The target is a PadR family transcriptional regulator from Syntrophoarchaeum, possibly just one domain of it. The site spans helices, two strands and nearby loops, and the binder is an antibody Fv. All structures and binding effects here are model predictions, not experimental findings.

Target sequence: MRMPSGFFKFHTLRLLNERPMYGYEIIREIERKTEKKPSQGSIYPILHELEEKGFVEATWHVVEKGPSRKYYHITDKGREEFERAKQKLTEVFNALFD

Starting binder: VH: EVKLEESGGGLVQPGGSLKLSCAASGFTLSKYIMSWVRQTPDKRLELVAATKGQLNKEYYPDSVKGRFTISRDRAKNTLYLQMSSLKSEDTAMYYCTRLELTDDGPRAYWGQGTLVTVSA VL: DIVMTQSQKFMSTSVGDRVTVTCKASQNIEFLLAWYQQKPGQSPKGLIYSAENRFSGVPDRFIGSGSGTDFTLTISNVQSGDLAEYFCQQAEEVLITFGAGTKLELK

Co-folded model of the target and the binder:
Amino acid sequence: MRMPSGFFKFHTLRLLNERPMYGYEIIREIERKTEKKPSQGSIYPILHELEEKGFVEATWHVVEKGPSRKYYHITDKGREEFERAKQKLTEVFNALFD
Amino acid sequence: EVKLEESGGGLVQPGGSLKLSCAASGFTLSKYIMSWVRQTPDKRLELVAATKGQLNKEYYPDSVKGRFTISRDRAKNTLYLQMSSLKSEDTAMYYCTRLELTDDGPRAYWGQGTLVTVSA
Amino acid sequence: DIVMTQSQKFMSTSVGDRVTVTCKASQNIEFLLAWYQQKPGQSPKGLIYSAENRFSGVPDRFIGSGSGTDFTLTISNVQSGDLAEYFCQQAEEVLITFGAGTKLELK
Repeated sequence: MRMPSGFFKFHTLRLLNERPMYGYEIIREIERKTEKKPSQGSIYPILHELEEKGFVEATWHVVEKGPSRKYYHITDKGREEFERAKQKLTEVFNALFD
Repeated sequence: EVKLEESGGGLVQPGGSLKLSCAASGFTLSKYIMSWVRQTPDKRLELVAATKGQLNKEYYPDSVKGRFTISRDRAKNTLYLQMSSLKSEDTAMYYCTRLELTDDGPRAYWGQGTLVTVSA
Repeated sequence: DIVMTQSQKFMSTSVGDRVTVTCKASQNIEFLLAWYQQKPGQSPKGLIYSAENRFSGVPDRFIGSGSGTDFTLTISNVQSGDLAEYFCQQAEEVLITFGAGTKLELK
């Protein structure tokens, strides 16, 4: 069963609301918290969409012994979008269970 | 188009020296991790030098440290490998490589290689 | 140094088969693993980068998978042109290291 694209997008915003992360971290943290492992092919398009919409921004962190890593940071606009999404999910949950 | 063209290989006697060149086109060397990777006759692949231009750092495995030097000429956009105190075990095809950083991870480009033969 | 181990030096197969080449890293390299294909008389060609992403022009039958320390390259519907040597390479460090290779041969 495929998860809806909004599932991983919501979790990506939630994680970045906690702290900046790079792609591997996001994949591992979604897997740890939801027991669903997103593919790189699922997560990187989500990150690109969020960046295009201004919900996240990225910086390259130079690493001495390895390749640089691209860290994603939630923006103020992204935090507002996360809170709106969280409120909408809460409303749907309440409607299902009275 | 990204192109890497190695040259300068040849036959050299043990104890000798040789300087390899890698002419790069389609990109600026200083933005990338550049390296030299060799393949010995038994097909083993081994990095022998790398440079990370953002940090102005050079990296060598113990097998060649002190004998090989990686360098670059920014005006010519060319990477070099100076090899000295050559041994028979240095006989290999030498490749120039470039590591491209993409959003979904690093990806390497390889040249065609230049053959170095160290023989008496 | 990060040691890359390919436990099978040779694998025998037939056209149309599915084969799996394995690679193990001596420490966590996240998904920073590449696979290369080398045919006789040719330089190595990139197949997979970052464990599961195909290089441009690589057929869909080449499937990379894994993260951490355990990685696989699966070739479905093997073609005669796939009979080559396959090398894994870690990209976690600038001092990259390679597996010793796995040669895919016809039965």

Binder residues are labelled VH or VL and numbered sequentially along each chain, rather than by an antibody scheme; unlabelled residues are the target's. The light chain faces Tyr24, Gln40 and Arg69, while the heavy chain meets Trp60, His48, Lys70 and the loop from Glu64 to Ser68. Each variant is compared with the parent sequence, the best design up to that point.

The first variant combines VL Ser50Gly and VL Glu52Thr in CDR-L2 with VL Ala91Ser in CDR-L3. The serine and glutamate hydrogen-bond to Gln40, and the alanine grazes Pro67. Predicted binding is weaker. The glycine keeps the backbone bond, but the threonine hardly reaches Gln40 and VL Asn53 loses its bond there, suggesting a loosened grip on that glutamine.

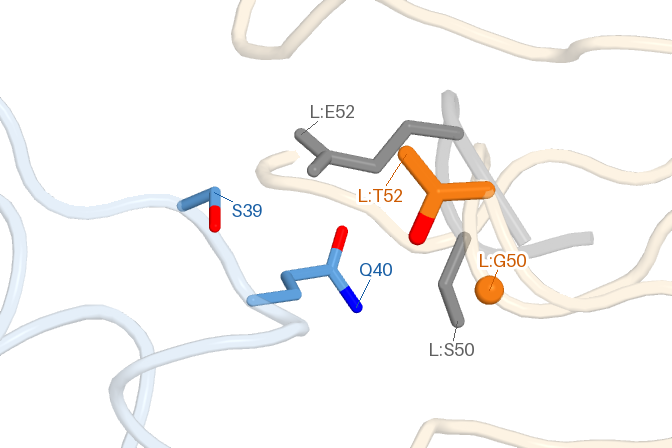
VL Glu52Thr and VL Ser50Gly beside Ser39 and Gln40, with old side chains gray, new ones orange and target residues blue. Here and below, any dashes link polar atoms that lie close in one sampled model; only those that persist from model to model count as bonds in the text.

VL Asn28Gln lengthens a CDR-L1 side chain that only brushes Tyr24. Predicted binding is about the same, so the parent stays. The glutamine gains a hydrogen bond to Tyr24, perhaps worth little when water can satisfy the same groups.

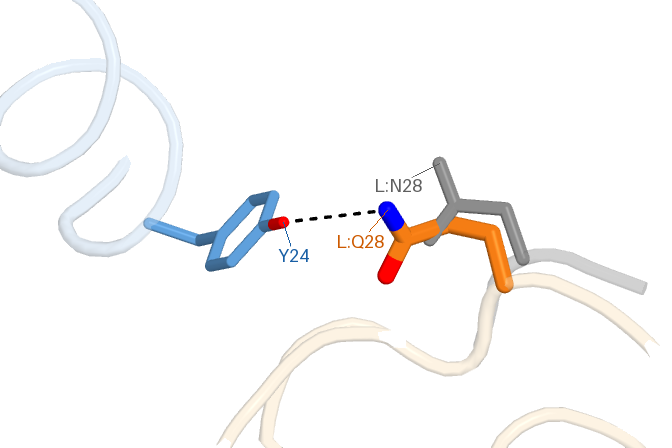
VL Asn28Gln next to Tyr24.

Next come VH Leu101Ile and VH Asp103Trp in CDR-H3, with VL Glu30Leu in CDR-L1. The leucine rests on Trp60, the aspartate binds His48 and Lys70, and the glutamate binds Tyr22 and Arg69. Predicted binding is far weaker, with no reliable placement of the antibody. Removing two salt bridges at once is a plausible cause.

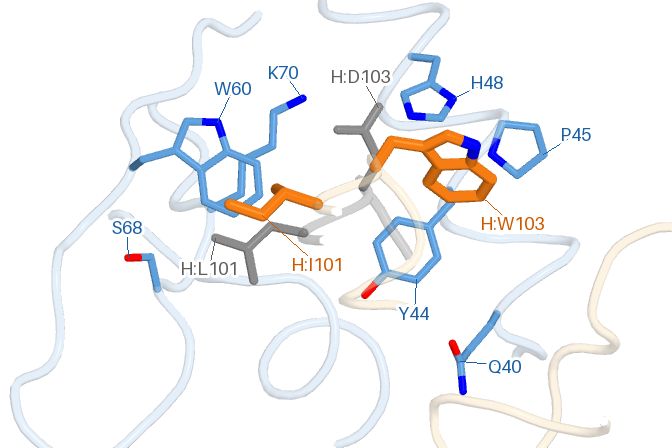
VH Asp103Trp and VH Leu101Ile laid onto the parent's pose, near His48, Trp60 and Lys70.

VH Leu99Val, VL Phe31Gly and VL Leu32Val shrink three side chains. The phenylalanine lies against Tyr24 and Gln40; both leucines skim Pro67, the light-chain one also Arg69. Much weaker binding is predicted, and no clear pose emerges. Losing the aromatic ring probably costs most, since the leucines made so little contact.

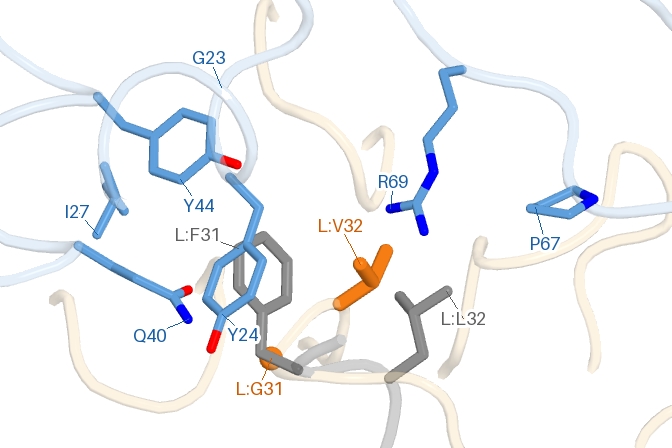
VL Phe31Gly and VL Leu32Val with Tyr24, Gln40, Pro67 and Arg69.

VL Phe31Trp and VL Leu32Tyr enlarge those same CDR-L1 residues, alongside VH Lys52Arg in CDR-H2, where lysine bonds to the backbone of Val63 and Gly66. Predicted binding is stronger, and this becomes the parent sequence. The tryptophan extends the packing to Gly23, Ile27 and Tyr44, while the tyrosine rests on Pro67 and hydrogen-bonds to Arg69. The arginine, with more donor groups, adds bonds to Ser68 and the Glu64 backbone. Any of the three could contribute.

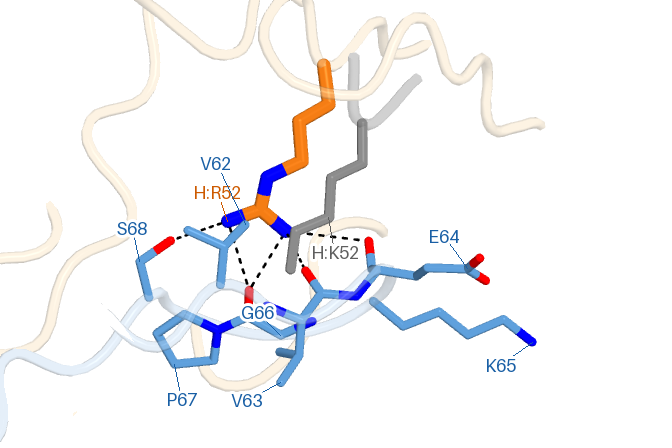
VH Lys52Arg beside the target segment from Val62 to Ser68.

Another variant makes VH Tyr59Asn, VL Glu30Leu and VL Tyr32Asp. The CDR-H2 tyrosine bonds to the Glu64 backbone, and both light-chain residues engage Arg69. Predicted binding becomes far weaker, leaving the pose unresolved. The short aspartate may be unable to replace the two lost partners of Arg69.

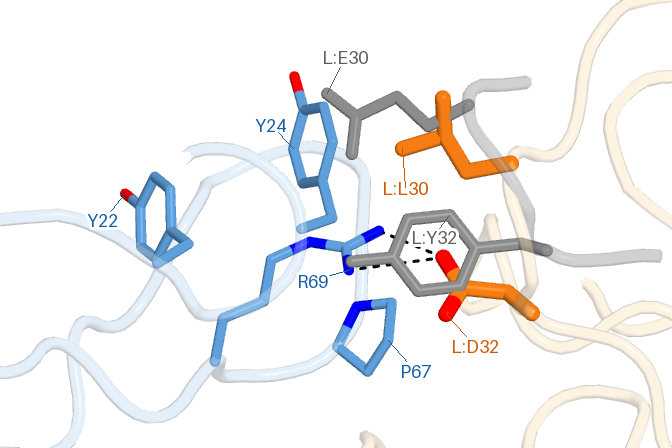
VL Glu30Leu and VL Tyr32Asp near Tyr22, Tyr24, Pro67 and Arg69.

VH Leu101Ile returns with VH Asp104Gly and VL Ser50Phe. In this parent the leucine just grazes Ser68, the aspartate lies against Tyr44, and the serine's backbone bonds to Gln40. The model predicts weaker binding. The isoleucine gains contacts with Pro67 and Ser68 and the phenylalanine packs against Gln40, but the glycine has no lasting contact. Its lost side chain and added flexibility may outweigh those gains.

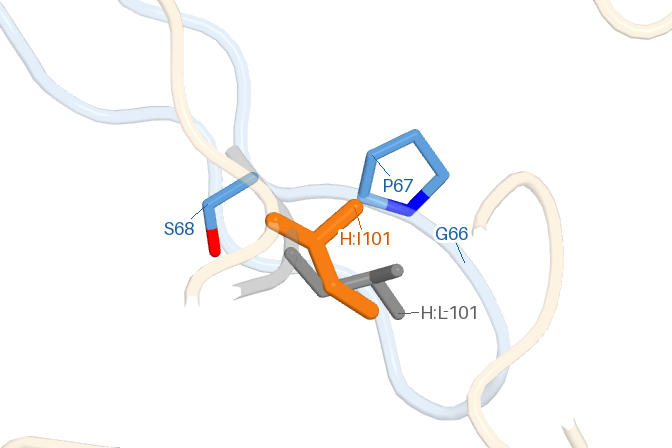
VH Leu101Ile beside Gly66, Pro67 and Ser68.

VH Tyr59Gln, VH Leu101Met and VL Glu30Ile alter the residues that bond to Glu64, brush Ser68 and pair with Arg69, respectively. Predicted binding is much weaker, without a dependable pose. All three variants lacking VL Glu30 have fared this way, which points to its salt bridge, though each carries other changes.

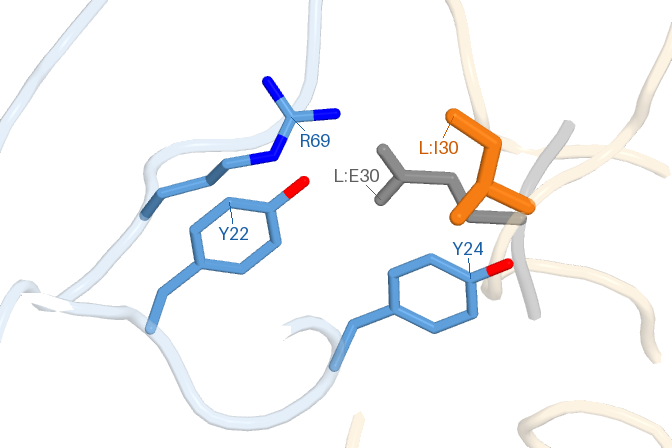
VL Glu30Ile laid onto the parent's pose, with Tyr22, Tyr24 and Arg69.

VL Trp31Lys alone replaces the ring that covers Gly23, Tyr24, Ile27, Gln40 and Tyr44. Far weaker binding is predicted, and the model cannot settle on a complex. A thin, charged chain is probably a poor fit for this largely aromatic and nonpolar patch.

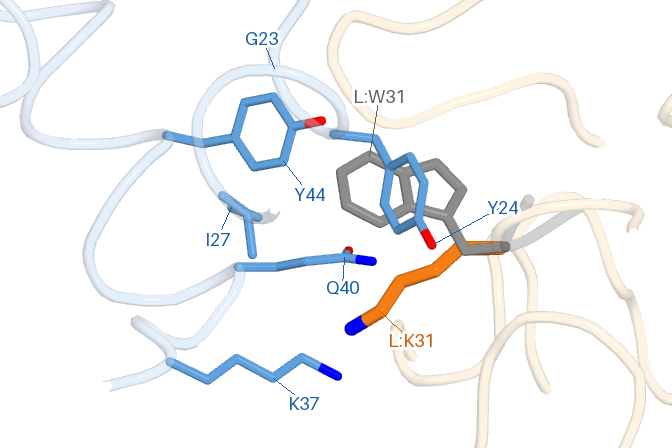
VL Trp31Lys among Tyr24, Ile27, Lys37, Gln40 and Tyr44.

VL Trp31Leu changes that ring again, joined by VL Glu92Gln and VL Val94Asp in CDR-L3. The glutamate forms a salt bridge with Arg69, and the valine packs on Lys65 and shares a backbone bond with it. Predicted binding comes out weaker. The leucine reaches only Tyr24 and Gln40, the glutamine hydrogen-bonds to Arg69, and the aspartate touches Gly66 instead of Lys65. Reduced packing and the missing backbone bond may both matter.

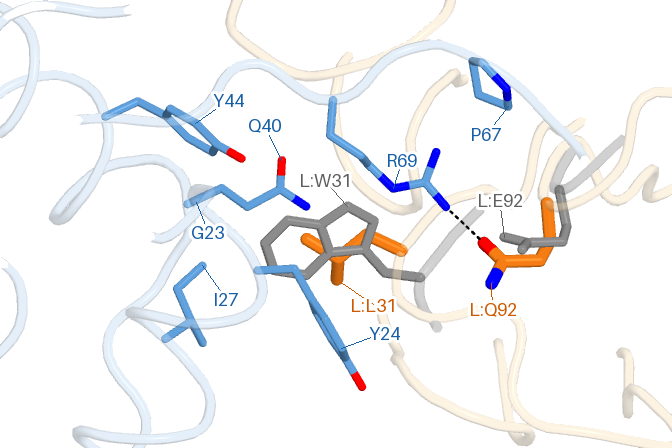
VL Trp31Leu and VL Glu92Gln with Tyr24, Gln40, Tyr44 and Arg69.

VH Thr102Asn, VL Tyr32Leu and VL Val94Ser replace residues that contact Trp60, Pro67 and Arg69, and Lys65, respectively. Here predicted binding is weaker. The leucine keeps Pro67 but cannot hydrogen-bond to Arg69, the other two barely reach the target, and VH Arg52 loses its Glu64 bond. Several small losses seem to add up.

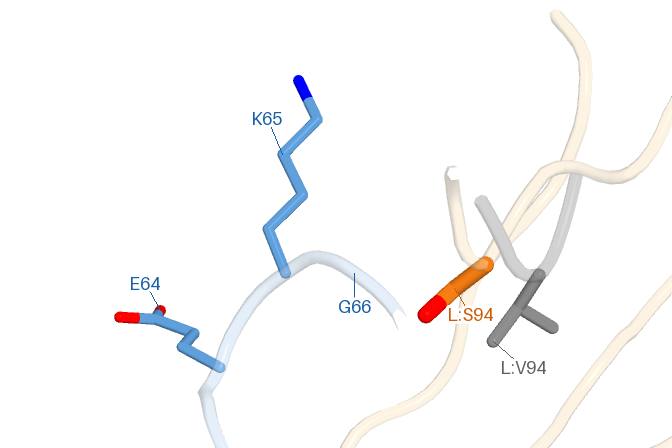
VL Val94Ser near Glu64, Lys65 and Gly66.

The next variant carries VH Thr102Ser, VH Gly105Leu and VL Glu92Asn. The threonine sits against Trp60, the glycine has no steady contact, and the glutamate pairs with Arg69. Stronger binding is predicted, so all three go forward. The serine packs on Trp60 and Ser68, and VH Asp104 now reaches Trp60. Yet the leucine makes no firm contact and the asparagine gives up the salt bridge, so contacts explain the gain only partly; CDR-H3 may sit better.

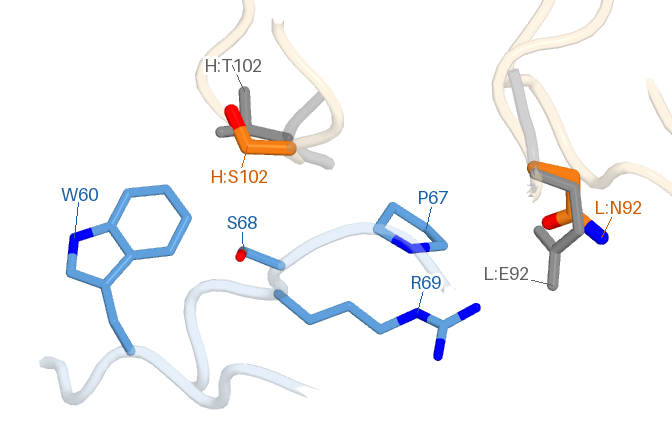
VL Glu92Asn and VH Thr102Ser with Trp60, Pro67, Ser68 and Arg69.

VL Glu52Pro changes a residue that now hydrogen-bonds to both the backbone and side chain of Gln40. Predicted binding is far weaker. Proline still packs there but makes neither bond, and a new bond from VL Ser67 to Lys37 does not compensate. The rigid ring may also distort CDR-L2.

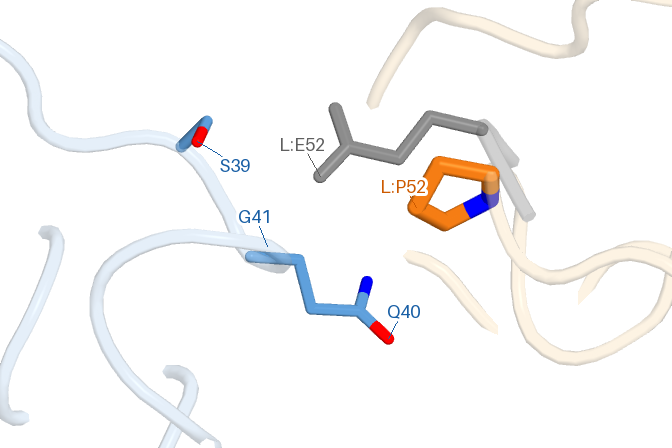
VL Glu52Pro beside Ser39, Gln40 and Gly41.

VL Asn28Leu, VL Trp31Gln and VL Val94Gln replace a light touch on Tyr24, the broad ring contact beside it, and the hold on Lys65. The prediction is for much weaker binding, with no trustworthy pose. Given the lysine result, losing the tryptophan is a likely contributor.

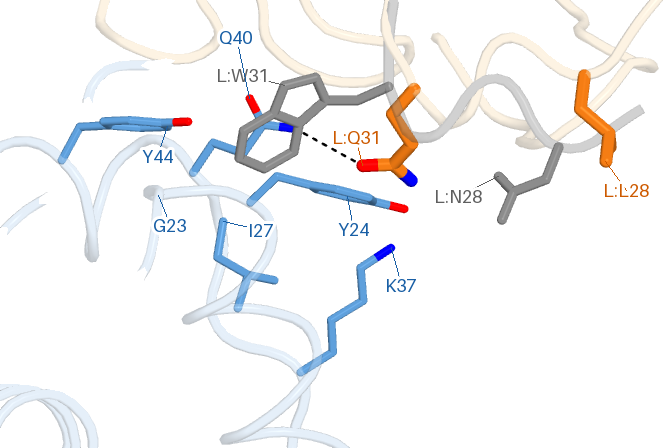
VL Trp31Gln and VL Asn28Leu near Tyr24, Ile27, Gln40 and Tyr44.

VH Ser102Pro alters the CDR-H3 residue lying against Trp60 and Ser68. Predicted binding is stronger, giving a new parent sequence. The proline itself has no steady contact, but VH Leu101 now packs on Trp60, and VH Asp103 packs on Tyr44 and bonds to His48. A few contacts disappear, including the backbone bond from VH Leu101 to Ser68. Proline probably holds the loop in a shape that suits its neighbors.

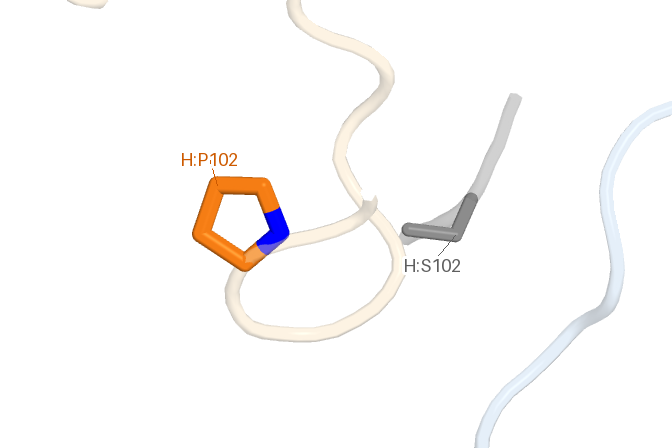
VH Ser102Pro with the old binder laid onto the new pose and no target residue close enough to draw.

VH Leu99Trp puts a large ring where leucine only skims Pro67. Predicted binding is essentially unchanged, and the parent is kept. The tryptophan finds no lasting target contact, so its bulk seems to add little. Elsewhere, one packing contact appears and two hydrogen bonds go.

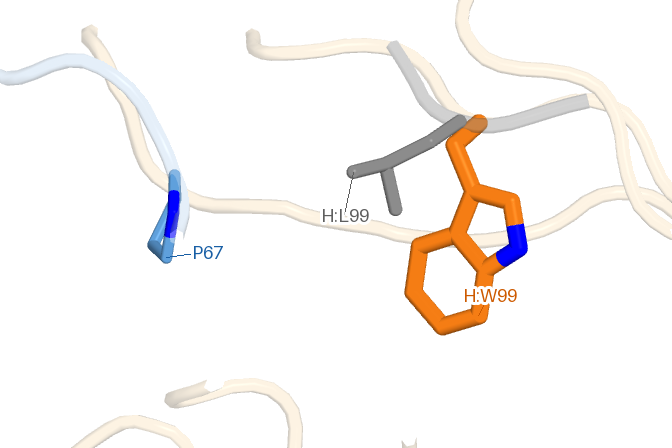
VH Leu99Trp near Pro67.

VH Asp104Ile replaces a residue that now hydrogen-bonds to Tyr44 and the Lys70 backbone and packs against Trp60, Arg69 and Lys70. This makes predicted binding far weaker. The isoleucine keeps no steady contact, while VH Leu101 loses Trp60 and VH Asp103 loses its Tyr44 packing and His48 bond. The aspartate appears to anchor this whole stretch of CDR-H3.

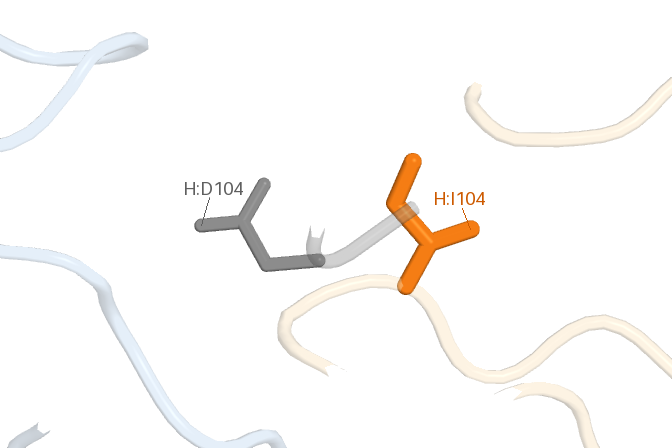
VH Asp104Ile with the old binder laid onto the new pose and no target residue close enough to draw.

The best design is therefore the VH Ser102Pro variant, with a confidently modelled interface and far stronger predicted binding than the start. Overall it carries VH Lys52Arg, VH Thr102Pro, VH Gly105Leu, VL Phe31Trp, VL Leu32Tyr and VL Glu92Asn.

Final binder: VH: EVKLEESGGGLVQPGGSLKLSCAASGFTLSKYIMSWVRQTPDKRLELVAATRGQLNKEYYPDSVKGRFTISRDRAKNTLYLQMSSLKSEDTAMYYCTRLELPDDLPRAYWGQGTLVTVSA VL: DIVMTQSQKFMSTSVGDRVTVTCKASQNIEWYLAWYQQKPGQSPKGLIYSAENRFSGVPDRFIGSGSGTDFTLTISNVQSGDLAEYFCQQANEVLITFGAGTKLELK

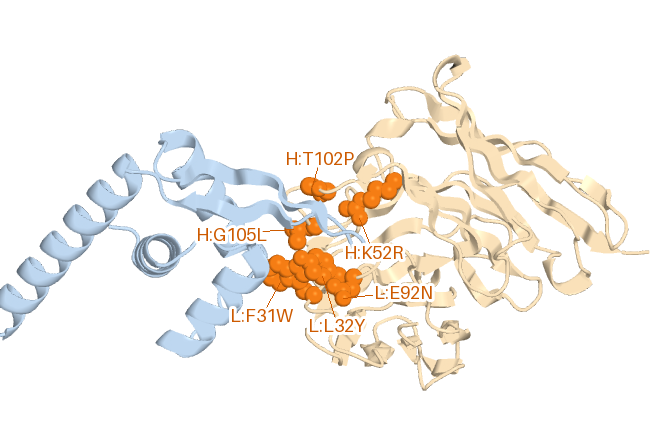
The final complex, with the target pale blue, the binder pale orange and side chains that differ from the start as orange spheres.

For this target, the predictions favor a large aromatic at VL 31, covering the patch around Tyr24, and polar side chains on either side of the central contacts: VL Glu52 at Gln40, and VH Asp104 at Tyr44 and Lys70. Single changes support each of these. They also favor proline at VH 102, apparently to shape CDR-H3.

With less direct evidence, they favor acids at VL 30 and VH 103 facing Arg69 and Lys70, tyrosine at VL 32, and backbone bonds to the target's loop from VH Arg52, VH Tyr59 and VL Val94. VL 92 can do without its charge, and the larger residues tried alone at VL 28 and VH 99 bring no gain. The changes to avoid are small or polar residues at VL 31, proline at VL 52, and nonpolar replacements for the acids at VL 30, VH 103 and VH 104.